A nanobody against a phage VRR-NUC domain protein

The surface this nanobody covers is mostly helical, a patch of nonpolar side chains bordered by charged ones. It belongs to a VRR-NUC domain containing protein from an uncultured Caudovirales phage. Every structure and effect on binding here is a computer prediction, presumably sensible but never measured.

Here is the target: MNVKTFKKTYKKSVPKPKNAPESEANQQEIVIKYLRLAYPHALYCASAGGMRTSYLQAIKMKRTGYVKGFPDLFIYEPNQDYHGLAIEMKKEKKGVASPEQKSWQEQLRNRGYASYICKGSEEAIKVIDEYFNS

And here is the starting nanobody: QVQLVESGGGLVQAGGSLRLSCAASGSIFDILLLGWYRQAPGKQRDFLAVIISGDRRFYADSVKGRFTISRDNAKNTAYLQMNSLKVEDTAVYYCAAMESGYDDATYWGQGTQVTVSS

Structure prediction before any mutation:
Amino acid sequence: MNVKTFKKTYKKSVPKPKNAPESEANQQEIVIKYLRLAYPHALYCASAGGMRTSYLQAIKMKRTGYVKGFPDLFIYEPNQDYHGLAIEMKKEKKGVASPEQKSWQEQLRNRGYASYICKGSEEAIKVIDEYFNS
Amino acid sequence: QVQLVESGGGLVQAGGSLRLSCAASGSIFDILLLGWYRQAPGKQRDFLAVIISGDRRFYADSVKGRFTISRDNAKNTAYLQMNSLKVEDTAVYYCAAMESGYDDATYWGQGTQVTVSS
């Protein structure tokens, strides 16, 4: 419930450091490495749904159960309030969720999951920390 | 392969300060994250702080405002500045590192003892 409030109150004023660390590494890779370091027993999986595929492969994925907009990262650890945590990753400066991604977020929240759209690794890490410390 | 050696532990009175060092050897220019953990007797290992490539830093709530993580790439060394120490900070302190790329491995130091007396 208060997850949307966190997102609303997190105002990005992003000063560019002289060497922006996230431009040197995949933002999702940073989140995964953080998760392994800070929460080494957490069960998680990333979605392959955003990978570039051929037309025929995309049809096969849909036929075998992929649903467009499924979140990039899913943490299968319940906490006191939620059954798990879903995160849709967006680049810091290019962060528009598609209608399908927004629909997934709402449908997951309606089913008792915490669900977020995060612009960059810093937002995602803060969300993960709050999830595990609540 | 990365090897990590912690130093700077010891006995300190409550309210005091210590600075821990984690010297890394090997191919450390690929290291994405450096972190600090601690483990008190009979307890699980606790996450304390991480510094992500560059200068982005994250802290566990229990040490936020008291501990500062930093990194000196020229010396291949990470630091944990610990201020306002409490008896409950008594533990073995470990540094850990993860490289960029596909490798899942976490590299651990052997640990350094910190004892805070009242």
């Amino acid at each position: 419930m208060n997850v949307k409030t966190f997102k609303k109150t997190y105002k990005k004023s992003v000063p560019k450091p002289k060497n922006a660390p996230e431009s040197e590494a995949n933002q999702q890779e940073i989140v995964i490495k953080y998760l392994r370091l800070a929460y080494p027993h957490a069960l998680y999986c990333a979605s392959a749904g955003g990978m570039r595929t051929s037309y025929l492969q995309a049809i096969k994925m849909k036929r075998t159960g992929y649903v467009k907009g499924f979140p990039d990262l899913f943490i299968y650890e319940p906490n006191q309030d939620y059954h798990g945590l879903a995160i849709e990753m967006k680049k810091e400066k290019k962060g528009v969720a598609s209608p399908e991604q927004k629909s997934w977020q709402e449908q997951l929240r309606n089913r008792g999951y915490a669900s977020y759209i995060c612009k960059g690794s810093e937002e995602a890490i803060k969300v993960i920390d709050e999830y595990f410390n609540s | 392969q990365v090897q990590l050696v912690e130093s700077g532990g010891g006995l300190v009175q409550a309210g005091g300060s210590l600075r821990l060092s984690c010297a890394a050897s090997g191919s450390i220019f690929d290291i994405l994250l450096l972190g600090w953990y601690r483990q008190a007797p009979g307890k699980q290992r606790d996450f304390l702080a991480v510094i992500i490539s560059g200068d982005r830093r994250f802290y566990a709530d229990s040490v936020k405002g008291r501990f500062t993580i930093s990194r000196d790439n020229a010396k291949n060394t990470a630091y944990l500045q610990m201020n306002s120490l409490k008896v409950e900070d008594t533990a073995v302190y470990y540094c850990a590192a993860m490289e960029s790329g596909y490798d899942d491995a976490t590299y651990w130091g052997q640990g350094t003892q910190v004892t805070v007396s009242s």

We number each chain sequentially, without an antibody numbering scheme. At the outset, the binder's CDR1 and CDR2 lie against target I30, Y34 and L37, with CDR2 also reaching E122 and I125. Its framework meets target Y34, L37 and A38, while CDR3 runs past E29, K33 and R36. Mutations are always in the binder, and each mutant is compared with the template, the best design so far.

1. D55->G leaves predicted affinity essentially unchanged. Neither side chain at this CDR2 position makes a lasting contact with the target, so the aspartate seems dispensable. The pose moves and binder V50 loses touch with target L37, but we keep the starting template.

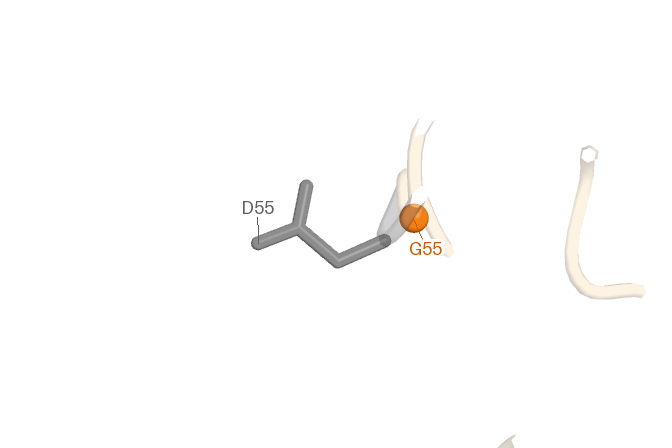
D55->G with no target residue close enough to draw; in these close-ups the old side chain is gray, the new one orange and target residues blue. In every panel, a dashed line is a polar contact in that particular model; the text follows the consensus of the predictions, so the two can differ.

2. R56->S + M98->Q is predicted to destabilize the complex. In the template, R56 in CDR2 forms salt bridges with target E22 and E92, and M98 in CDR3 rests against target K33, R36 and L37. Serine gives up the charge and glutamine is more polar than methionine. The mutant has no reliable pose, and either change could be responsible.

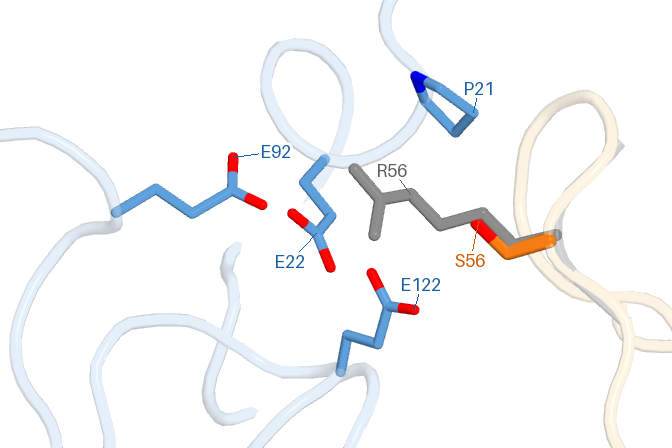
R56->S with target P21, E22, E92 and E122.

3. With M98->L + S100->K, predicted affinity decreases. Leucine keeps position 98 nonpolar but is shorter and branched, while lysine replaces a CDR3 serine that only grazes target E29. We might imagine a new salt bridge there, but the model cannot place this mutant with confidence, and the two effects cannot be separated.

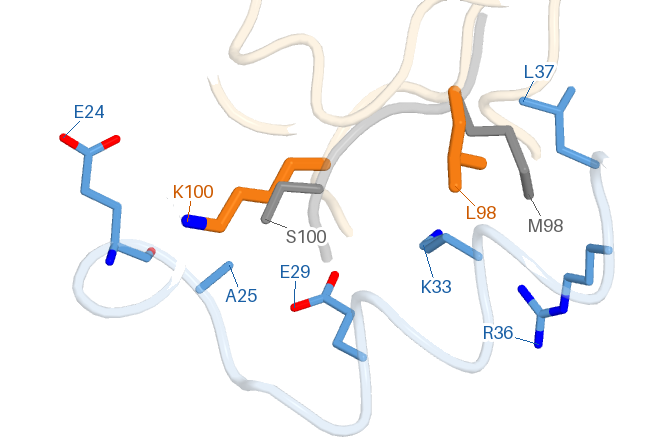
M98->L + S100->K with target E24, A25, E29, K33, R36 and L37.

4. V50->R + S100->G also lowers predicted affinity. V50 in CDR2 sits on target Y34 and L37, plausibly an awkward place for a long, charged arginine. Glycine may loosen CDR3 as well. No dependable pose emerges to tell us which matters more.

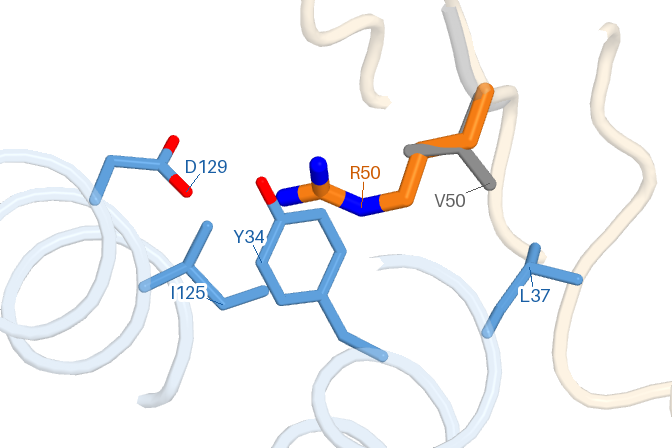
V50->R with target Y34, L37, I125 and D129.

5. L33->T is predicted to destabilize the complex. This CDR1 leucine nestles against target K33, Y34 and L37, in the middle of the patch. With threonine the binding mode becomes uncertain, perhaps because the side chain is too short, too polar, or both.

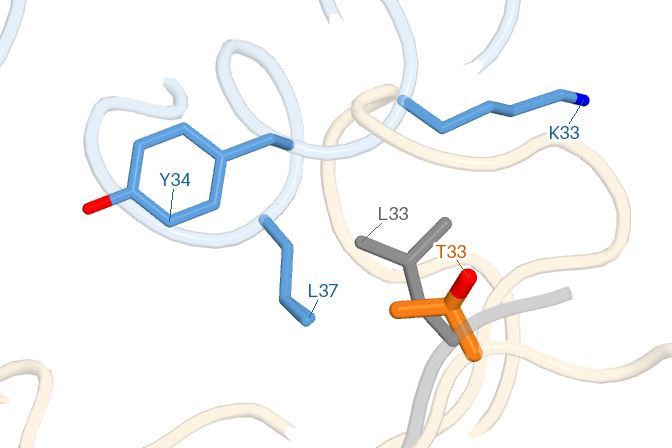
L33->T with target K33, Y34 and L37.

6. Predicted affinity falls with L32->R + S53->D. L32 in CDR1 lies against target E29, I30 and K33, whereas S53 in CDR2 has no consistent partner. The pair adds two charges and removes a nonpolar side chain from beside target I30. Without a trustworthy pose, we cannot single out either mutation.

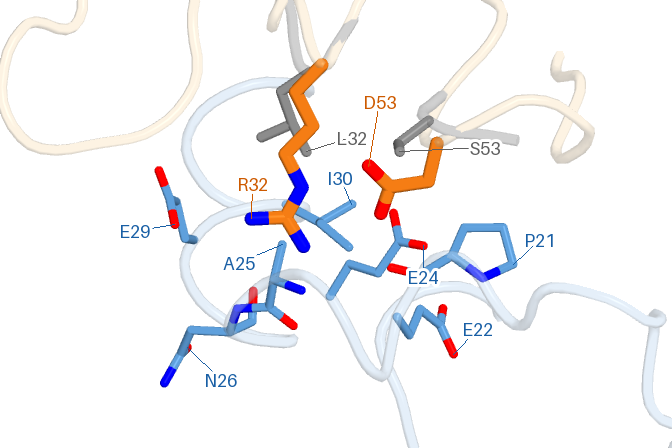
L32->R + S53->D with target P21, E22, E24, A25, N26, E29 and I30.

7. L33->V decreases predicted affinity and leaves the pose unresolved. Valine is about the shape of threonine but has no hydroxyl, so polarity alone is unlikely to explain mutant 5. Both are short and branch close to the backbone, and probably cannot reach across target K33, Y34 and L37 as leucine does.

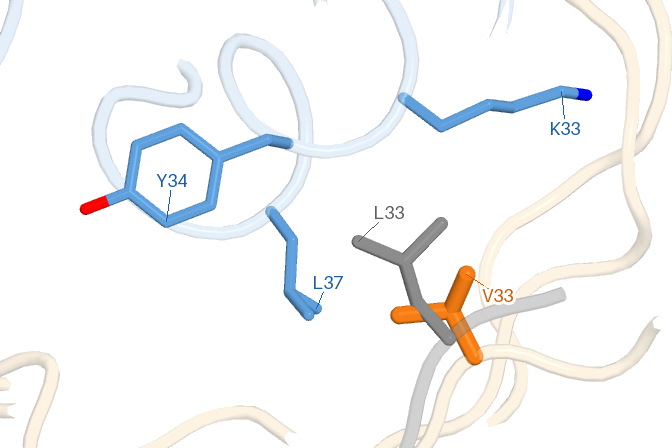
L33->V with target K33, Y34 and L37.

8. M98->Q, now by itself, is predicted to destabilize the complex, and the model settles on no convincing pose. Glutamine has roughly methionine's length, but its amide presumably suits target L37 and the hydrocarbon stems of K33 and R36 less well. This could account for mutant 2, leaving the effect of R56->S unknown.

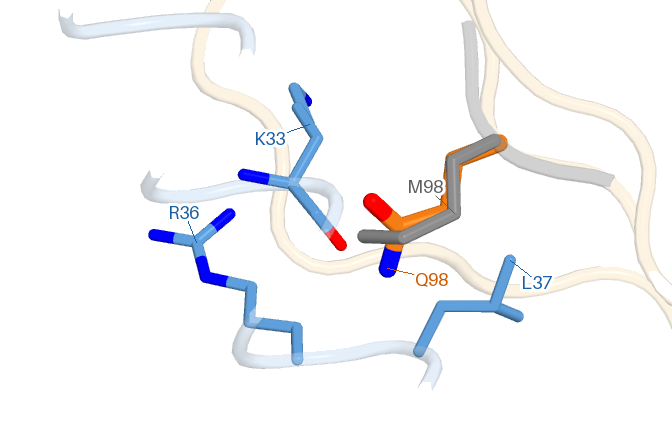
M98->Q with target K33, R36 and L37.

9. With D30->N + F58->Y, predicted affinity increases greatly. In CDR1, D30 had no stable contact, and asparagine just brushes target K16. In CDR2, F58 lay on target E122 and I125, whereas tyrosine lies on Y34 and I125. The pose shifts, and binder L32 leaves target K33, binder F47 leaves target Y34, and binder Y37 loses its hydrogen bond to the target A38 backbone. Aromatic packing at position 58 is an appealing explanation, but removing the charge at 30 may also count. Both mutations enter the template.

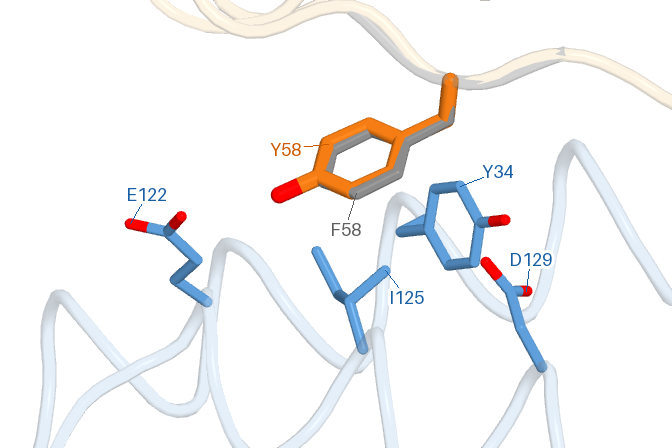
F58->Y with target Y34, E122, I125 and D129.

10. M98->E lowers predicted affinity. Glutamate retains methionine's contacts with target K33 and L37 and even adds salt bridges to K33 and R36. Those may not repay the cost of stripping water from a carboxylate beside a leucine. Together with glutamine, this suggests that position 98 prefers a nonpolar side chain.

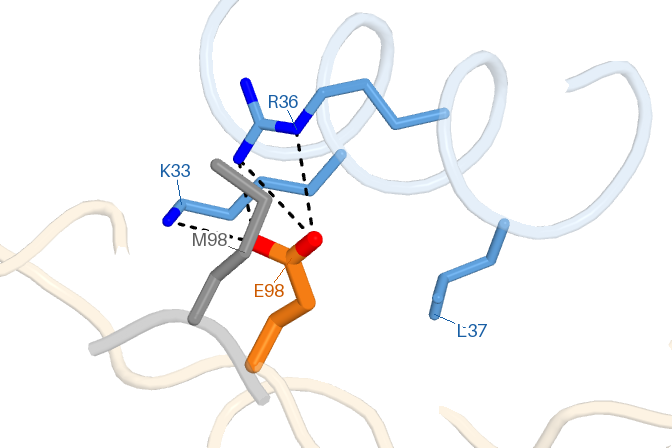
M98->E with target K33, R36 and L37.

11. E99->K is predicted to stabilize the complex. This CDR3 residue hydrogen bonds to target K33 through its backbone both before and after the charge reversal. The pose adjusts, but the contacts do not explain the gain. K99 joins the template.

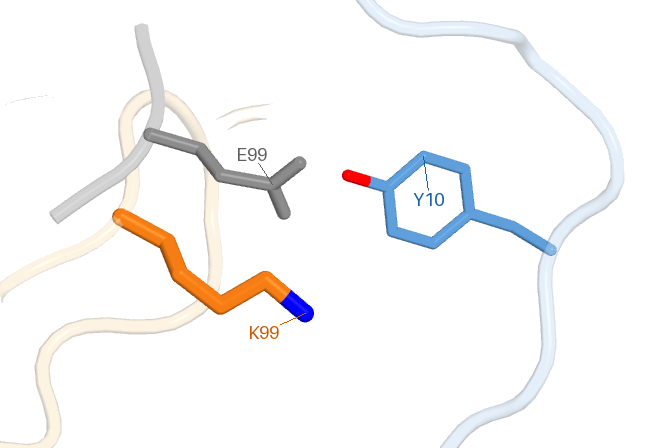
E99->K with target Y10.

12. V50->M sharply decreases predicted affinity. The template's valine rests on target Y34, and with methionine no credible pose is found. Since methionine is also nonpolar, the likely trouble is fit in a tight space, which would apply to the arginine of mutant 4 too.

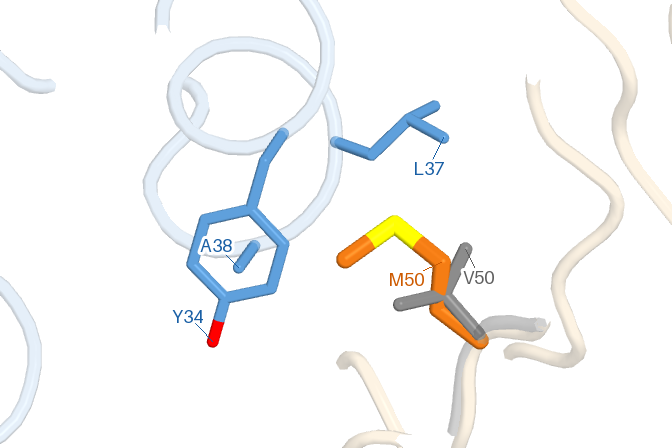
V50->M with target Y34, L37 and A38.

13. For T106->I, predicted affinity increases. Threonine at this CDR3 position hardly reaches target L37, while isoleucine packs against it, although binder M98 loses a contact with target R36. Replacing a hydroxyl with a larger hydrocarbon group probably covers that leucine better. We carry I106 forward.

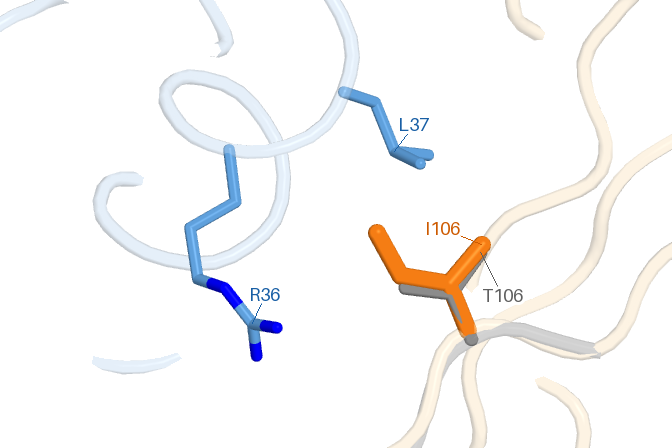
T106->I with target R36 and L37.

14. I106->D is predicted to destabilize the complex severely. Aspartate trades the packing on target L37 for a salt bridge to R36, the pose moves, and binder M98 touches R36 again. As in mutant 10, an ion pair seems a poor substitute for a nonpolar neighbor of target L37.

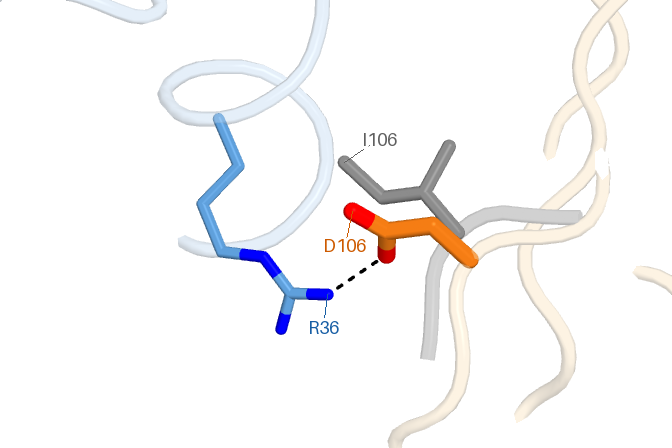
I106->D with target R36.

15. L33->Y makes little difference to predicted affinity. Tyrosine keeps the contacts with target K33 and L37 and exchanges Y34 for I30, while binder D61 picks up target N133. Unlike valine and threonine in the earlier template, it apparently has enough reach to stand in for leucine. The template keeps L33.

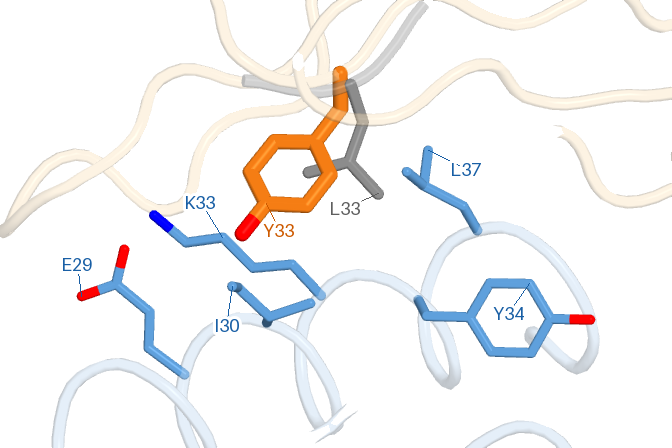
L33->Y with target E29, I30, K33, Y34 and L37.

16. I52->A brings a large drop in predicted affinity. This CDR2 isoleucine spans target I30 and Y34, but alanine touches only I30. In the shifted pose, binder L32 meets target E29, F47 meets target Y34, and R56 forms a salt bridge with target E92. These additions apparently cannot make up for the lost bulk over Y34.

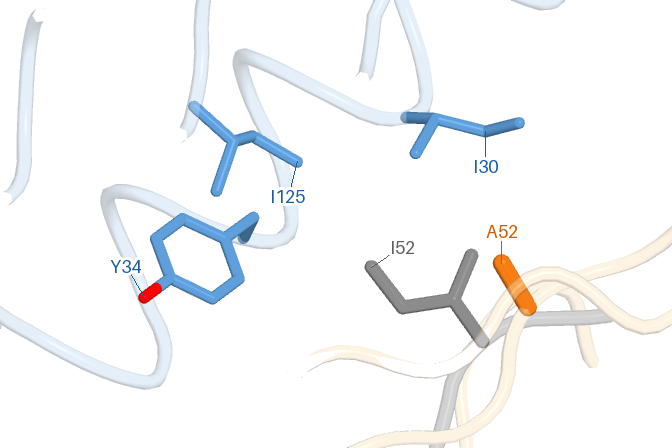
I52->A with target I30, Y34 and I125.

The best design is mutant 13, which carries D30->N + F58->Y + E99->K + T106->I. Its predicted affinity is far above that of the start, though the modelled interface is only moderately confident.

Its sequence is: QVQLVESGGGLVQAGGSLRLSCAASGSIFNILLLGWYRQAPGKQRDFLAVIISGDRRYYADSVKGRFTISRDNAKNTAYLQMNSLKVEDTAVYYCAAMKSGYDDAIYWGQGTQVTVSS

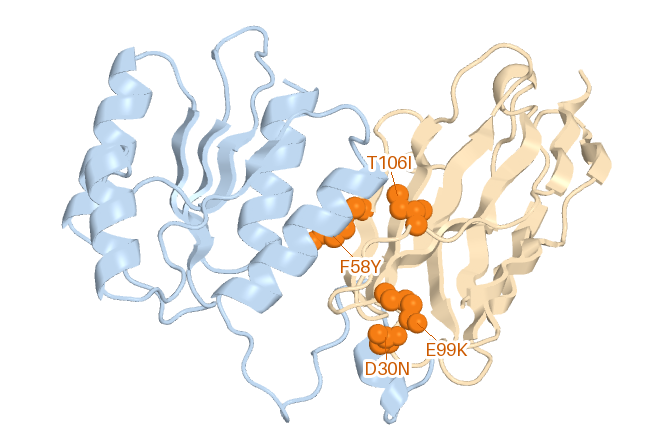
The final complex, with the target pale blue, the binder pale orange and side chains that differ from the start as orange spheres.

So what does this target want? The predictions favor close nonpolar packing on its I30, Y34 and L37. On the binder, that means a compact valine at 50, a bulky isoleucine at 52, methionine at 98, isoleucine at 106, and leucine at 33, where tyrosine does about as well. They also favor lysine at 99, for reasons unclear, and Y58 against target Y34 and I125 together with N30, a pair tested only jointly.

Around this core, binder L32 and F47 lie on target I30 and A38, and binder Y37 and R56 hydrogen bond to the target's L37 backbone and S121. The CDR3 backbone at 99, 101 and 104 bonds to target E29, K33 and R36. The predictions argue against short side chains at binder positions 33 and 52, long ones at 50, and polar or acidic ones at 98 and 106, even when they offer a salt bridge.